Q: Which surface of the target does this minibinder cover? The target is a Microbacterium protein of the polyketide cyclase / dehydrase and lipid transport family.

Target sequence: MYSFRTIWRVAAPAETVRAELTRVAARESGGWWPGFRVVEPASLEPGSVVRVVVTAPFGYRLRVALEVTEATDRTVAARSTGDLEGAGRVEISSEGSGSAVRFTWEVAARRRWMRASGPVLRPVFALAHALVMRAGERGLRRAVASGVRKPANASGDPGDSSAAG

Starting binder: MSEELKKIANNLLEAFLIGGVPEPVAKKITAMVIKALEEGEDALEIYEHILEEFEEEAKHESPKMRKVAKLFKKMKKQLKKYRKKRKAKQ

This is the structural model for those sequences.
Amino acid sequence: MYSFRTIWRVAAPAETVRAELTRVAARESGGWWPGFRVVEPASLEPGSVVRVVVTAPFGYRLRVALEVTEATDRTVAARSTGDLEGAGRVEISSEGSGSAVRFTWEVAARRRWMRASGPVLRPVFALAHALVMRAGERGLRRAVASGVRKPANASGDPGDSSAAG
Amino acid sequence: MSEELKKIANNLLEAFLIGGVPEPVAKKITAMVIKALEEGEDALEIYEHILEEFEEEAKHESPKMRKVAKLFKKMKKQLKKYRKKRKAKQ
């Protein structure tokens, strides 16, 4: 059993981040998360199933089905099946002018060799998970910094100059 | 490959074999970890912290895992040395 907790901090409003999670699941994002590939897209609504391949930087691949169990303006939760079985949750909160994105994952690895050698392999899987998540944080930070995905909430500022870049 | 990374690779492979990982899998995983460490400072920093946590856990798990903990300690020393050298060249 692996228990992972990760916090991303990004310079974008929470609603912008939440919308980007929906775009990732629908395979409508700009591909900013290089270790998290959606192979069967879906809406982020309870009951929907998003199928993904999680790839660590050195080519290790895990096939996972994520059944959405909760989806609000600030929370997405899913049940995981496939190579990793368990549950995951994302909670988004405002921090100043930006956001904190809190991931929790509690999963058991289902591949036989991962189970049989668990104690000595735990540092490797922890590293692989951390690298995938770090790449995701960097990718999201870059995506929102480009200015092409500025929030369209109550401020409604159309003066974005990202077309110059 | 740097001398430090060669030592880390050897210690990591030995730890996997002590832990019961089949040798072909242990070699593949070792190569994958070394490649990740060569490619990014993020991997180096993250892995150093991971090794600290798992060394402490391994000490208390079993006599076999105490041997693994000694290898983790050696890997931490080599990882710190490698990071210092790499940072100085940036």

A: It covers a largely hydrophobic helical stretch from Trp113 to Arg138, plus the target's Phe58 and Tyr60. Binder Phe16 sits against target Val120, Leu121 and Val124, while the binder's third helix runs along Pro123, Leu127 and Leu131. Every structure and effect here comes from computational prediction, with nothing measured in a lab.

Q: Each trial mutates the best binder so far, the parent sequence. What happens to affinity with phenylalanine 16 to tryptophan and phenylalanine 54 to lysine?

A: Predicted affinity falls sharply, and no reliable complex emerges. Tryptophan may crowd the patch that Phe16 fills from helix 1, while lysine puts a positive charge near target Arg122. Either could be responsible.

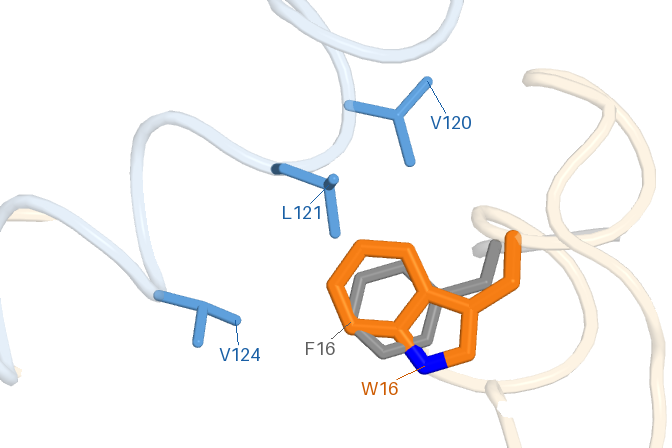
Phenylalanine 16 to tryptophan beside target Val120, Leu121 and Val124, with the old side chain gray, the new one orange and target residues blue. Throughout, dashed lines are the polar contacts of just the one model drawn; a bond that most other predictions lack is treated as absent in the text.

Q: Do methionine 32 to isoleucine and phenylalanine 54 to tyrosine improve, impair or maintain binding?

A: They likely maintain it, and the parent sequence stays. In helix 3, Tyr54 keeps target Arg122 and Pro123 and adds Ala126. In helix 2, Ile32 keeps target Phe58 but loses Tyr60, so gains and losses may cancel.

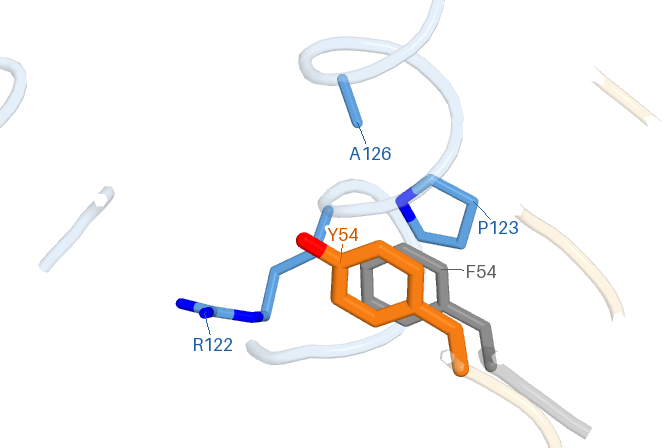
Phenylalanine 54 to tyrosine beside target Arg122, Pro123 and Ala126.

Q: Do alanine 15 to aspartate and tyrosine 47 to methionine compromise binding?

A: Yes, severely in the prediction, which cannot place the binder with confidence. Ala15 grazes target Val120, probably an awkward neighbor for a charge, and methionine removes the ring lying on target Pro123 and Leu127.

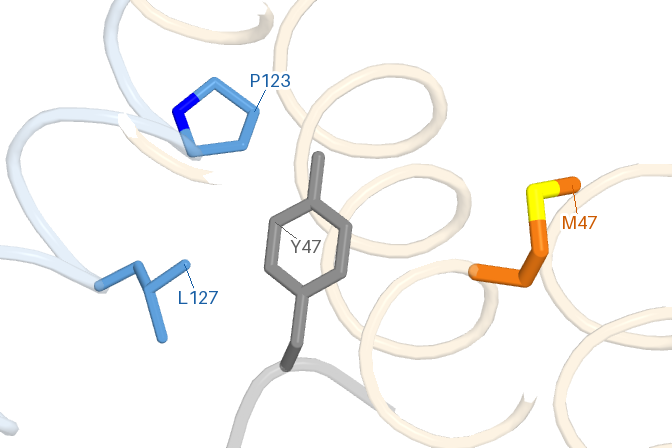
Tyrosine 47 to methionine, overlaid on the parent's pose, beside target Pro123 and Leu127.

Q: How does affinity respond to tyrosine 47 to phenylalanine with phenylalanine 54 to tyrosine?

A: Predicted affinity rises, and both mutations enter the parent sequence. Phe47 keeps target Leu127 but loses Pro123, while Tyr54 adds Ala126. Shedding a hydroxyl at 47 may suit the nonpolar surface, though that mutation is not tested alone.

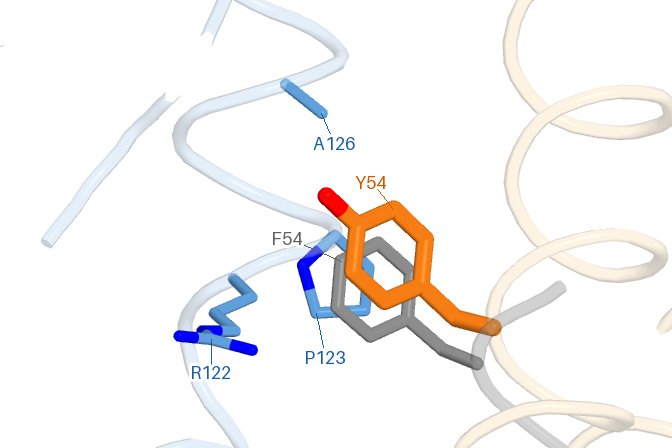
Phenylalanine 54 to tyrosine with target Arg122, Pro123 and Ala126.

Q: What is your estimate for methionine 32 to phenylalanine with alanine 43 to tyrosine?

A: They likely impair binding greatly. Both new rings touch target Leu131, and Phe32 also gains target Pro57, but binder Ile46 loses Leu127. The added bulk may prop helix 3 away from the surface.

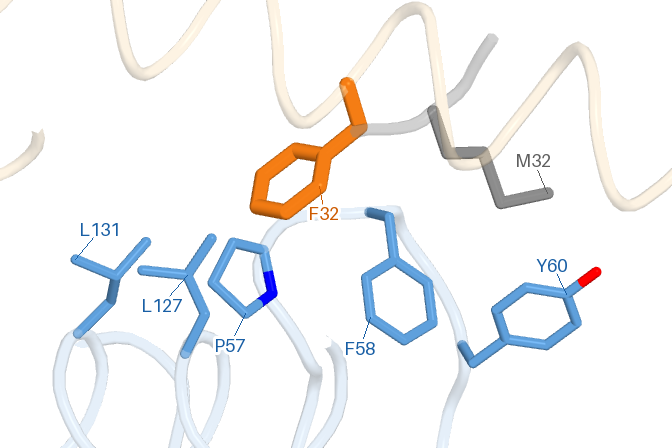
Methionine 32 to phenylalanine near target Pro57, Phe58 and Leu131.

Q: Does binding suffer from lysine 28 to arginine and phenylalanine 72 to tyrosine?

A: No, predicted binding roughly matches the parent sequence, which is kept. Neither residue at 28 holds a steady target contact, and either ring at 72, in helix 4, rests on target Pro123.

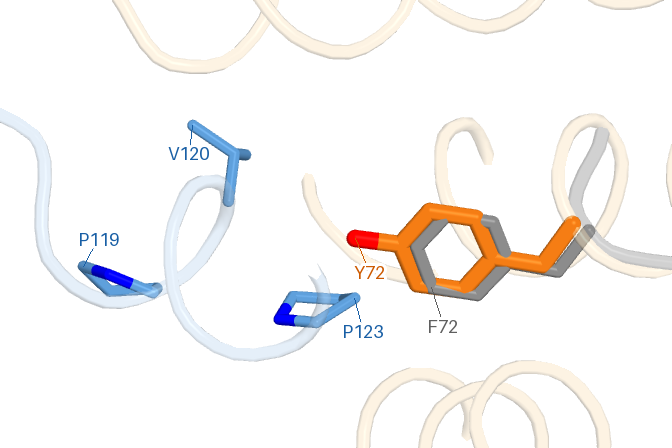
Phenylalanine 72 to tyrosine near target Pro119, Val120 and Pro123.

Q: What happens to affinity with alanine 43 to phenylalanine and phenylalanine 47 to tryptophan?

A: Computed affinity falls. Phe43 adds target Arg134 and Trp47 adds Pro123, yet binder Ile46 loses Leu127 and binder Asp42 loses its salt bridge to Arg138. The larger rings seem to gain contacts at their neighbors' expense.

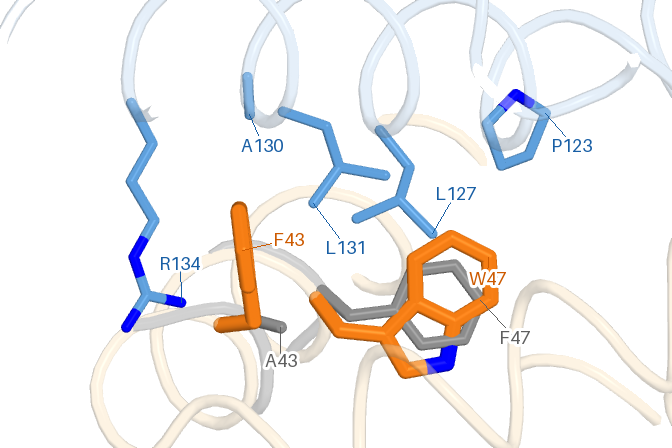
Alanine 43 to phenylalanine and phenylalanine 47 to tryptophan near target Pro123, Leu127 and Leu131, with the old binder overlaid on the new pose.

Q: How would you rate phenylalanine 16 to leucine with tyrosine 54 to phenylalanine?

A: The pair likely impairs binding. Leu16 reaches only target Val120, giving up Leu121 and Val124, whereas Phe54 keeps the tyrosine's partners. That points toward position 16 without excluding a role for the lost hydroxyl.

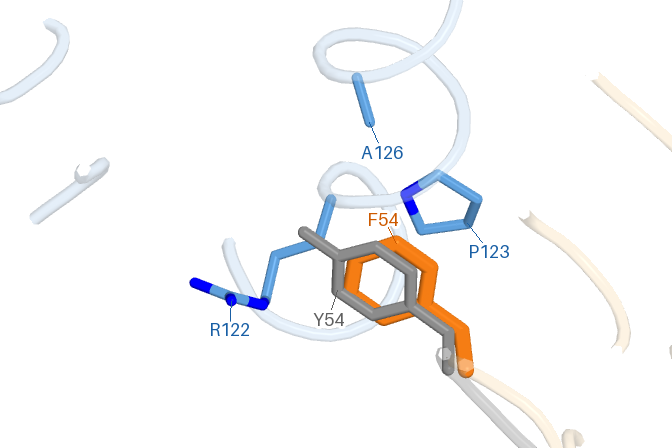
Tyrosine 54 to phenylalanine beside target Arg122, Pro123 and Ala126.

Q: Do alanine 43 to phenylalanine and glutamate 45 to tyrosine compromise binding?

A: Yes, they are predicted to. Tyr45 finds no stable partner, and Phe43 spreads over target Leu127, Ala130 and Leu131. Binder Asp42 again loses Arg138, and binder Ile46 loses Leu127, as with each earlier ring at 43, suggesting limited room there.

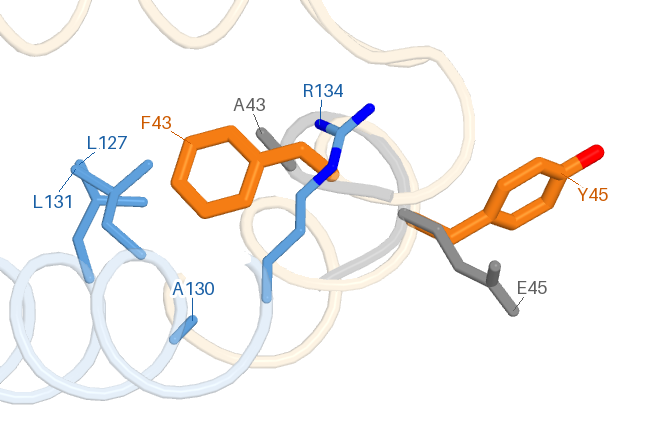
Alanine 43 to phenylalanine and glutamate 45 to tyrosine near target Leu127, Leu131 and Arg134, with the old binder overlaid on the new pose.

Q: Where does affinity go with phenylalanine 16 to arginine and isoleucine 46 to threonine?

A: Modelled affinity falls. Arg16 has no steady hold on the target's hydrophobic patch. Thr46 keeps target Leu127 and hydrogen-bonds to Arg134 but loses Ala130. The new bond apparently cannot repay the lost nonpolar packing.

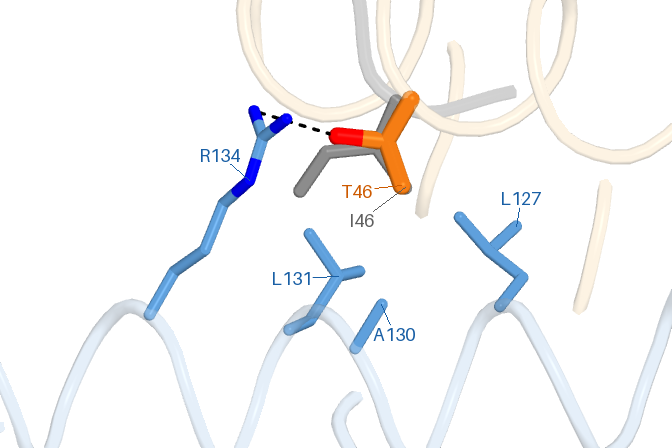
Isoleucine 46 to threonine near target Leu127, Ala130 and Arg134.

Q: Would leucine 12 to glutamine and methionine 32 to glycine improve, impair or maintain binding?

A: They likely improve it, and both are carried forward. Gln12 only brushes target Val124, and Gly32 gives up most of the contact with target Phe58, so their own contacts do not explain the gain. The binder may settle differently, since its Val25 regains target Trp113 and its Phe47 reaches Pro123.

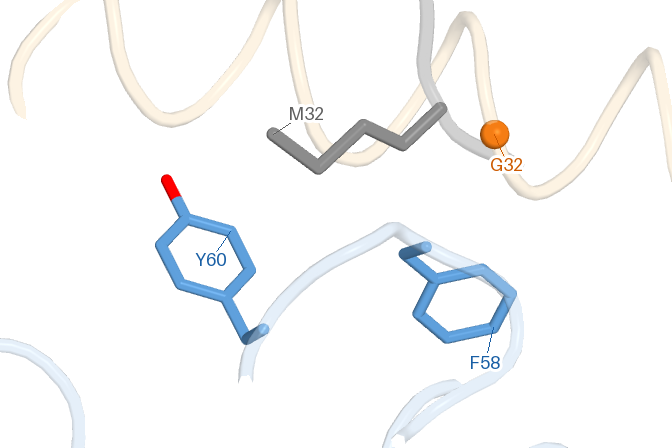
Methionine 32 to glycine beside target Phe58 and Tyr60.

Q: Is binding compromised by valine 21 to glutamate and phenylalanine 72 to leucine?

A: Yes, the predicted loss is large. Glu21, in a binder loop, loses target Ser117 and brings a charge beside Leu121, while Leu72 no longer holds target Pro123. Both plausibly weaken the hydrophobic fit.

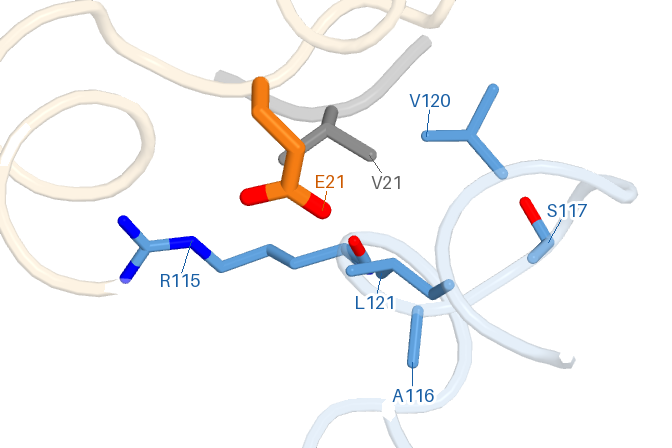
Valine 21 to glutamate near target Ser117, Val120 and Leu121.

Q: What do phenylalanine 16 to leucine and isoleucine 29 to glutamine do to affinity?

A: It is expected to fall. Leu16 again keeps only target Val120, and Gln29, in helix 2, trades target Trp113 for Val124. Leucine seems too small for its patch, and a polar amide may be a poor substitute for isoleucine.

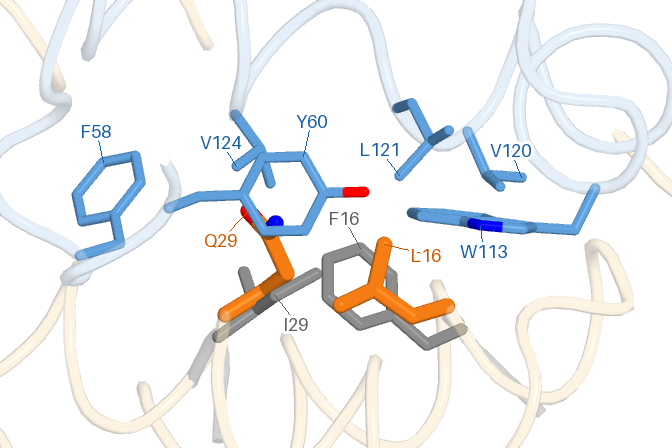
Phenylalanine 16 to leucine and isoleucine 29 to glutamine near target Trp113, Val120, Leu121 and Val124.

Q: What do you expect from lysine 28 to arginine with isoleucine 46 to valine?

A: They likely impair binding severely, leaving no trustworthy bound arrangement. Arg28 appears tolerated in an earlier pairing, so suspicion falls on shortening Ile46, which lies against target Leu127 and Ala130.

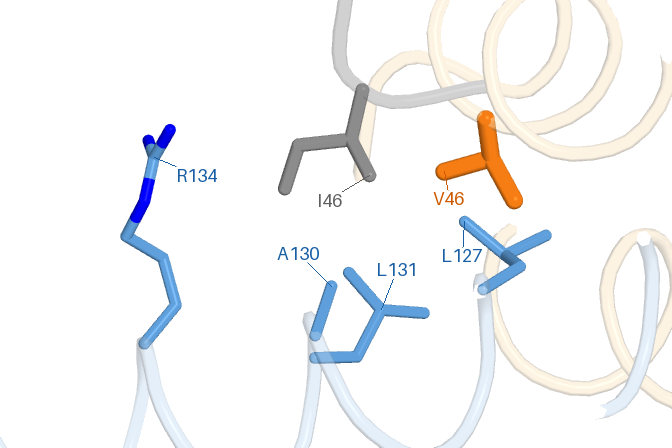
Isoleucine 46 to valine, overlaid on the parent's pose, near target Leu127 and Ala130.

Q: Do aspartate 42 to glutamate and glutamate 61 to leucine compromise binding?

A: No, they are a predicted improvement, and both join the parent sequence. Glu42 keeps the salt bridges to target Arg134 and Arg138, and position 61, at the other end of helix 3, still just skims target Pro119. Glutamate's longer reach might help, but these unchanged contacts leave the cause open.

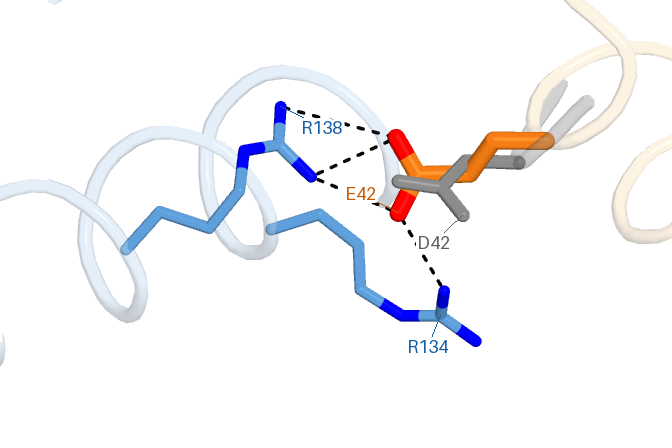
Aspartate 42 to glutamate beside target Arg134 and Arg138.

Q: What happens to affinity with valine 21 to proline and isoleucine 46 to tyrosine?

A: Predicted affinity falls. In the parent sequence, the backbones of Gly19 and Val21 hydrogen-bond to target Ser117. Both bonds disappear, perhaps because proline constrains the loop and lacks an amide hydrogen. Tyr46 also exchanges target Leu127 for Leu131.

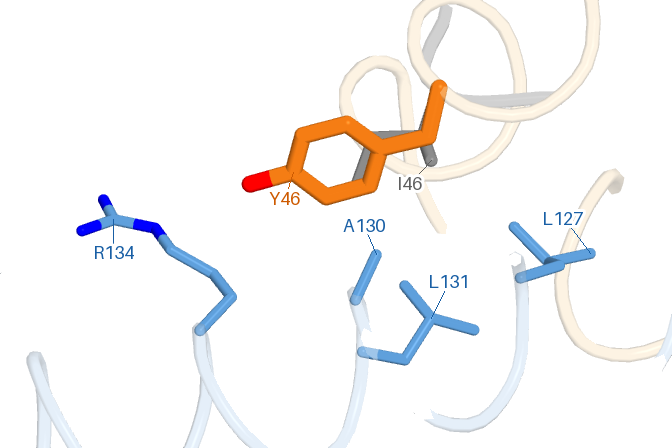
Isoleucine 46 to tyrosine near target Leu127, Ala130, Leu131 and Arg134.

Q: What is your estimate for phenylalanine 47 to valine with tyrosine 54 to glutamate?

A: They likely impair binding greatly. Val47 loses target Pro123. Glu54 forms a salt bridge with target Arg122 but forfeits the tyrosine's hydrogen bond to the Pro119 backbone. An ion pair seems poor compensation for removing both rings.

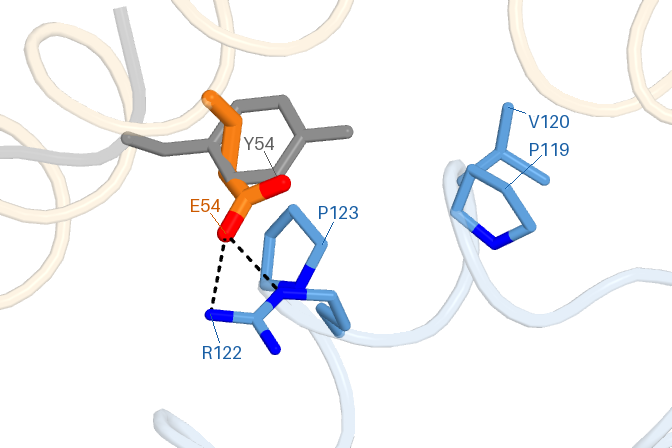
Tyrosine 54 to glutamate near target Pro119, Arg122 and Pro123.

Q: Which design is best overall?

A: It combines leucine 12 to glutamine, methionine 32 to glycine, aspartate 42 to glutamate, tyrosine 47 to phenylalanine, phenylalanine 54 to tyrosine and glutamate 61 to leucine. It is predicted to bind far better than the start, with a confidently modelled interface.

Final binder: MSEELKKIANNQLEAFLIGGVPEPVAKKITAGVIKALEEGEEALEIFEHILEEYEEEAKHLSPKMRKVAKLFKKMKKQLKKYRKKRKAKQ

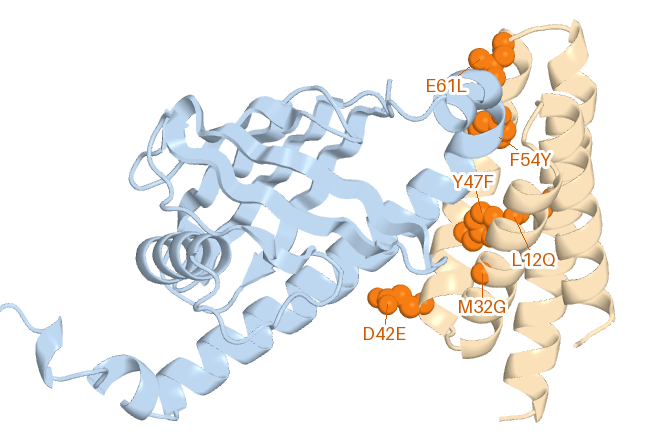
The whole final complex, with the target pale blue, the binder pale orange and side chains that differ from the start as orange spheres.

Q: So what does this target want from a binder?

A: The predictions favor a close hydrophobic fit with polar contacts at its edges, though paired mutations make individual roles inferences. On the binder, that means phenylalanine at 16 across target Val120, Leu121 and Val124, isoleucine at 46 on Leu127, and aromatic rings at 47, 54 and 72 around Pro123, supported by nonpolar binder residues Val21, Ile29 and Ile50. At the edges, they favor an acidic side chain at 42 facing target Arg134 and Arg138, and a loop backbone able to bond with Ser117. They disfavor rings at 43, smaller or bulkier replacements at 16 and 46, and charges against the hydrophobic patch. Extra contacts tend not to pay when they displace existing ones.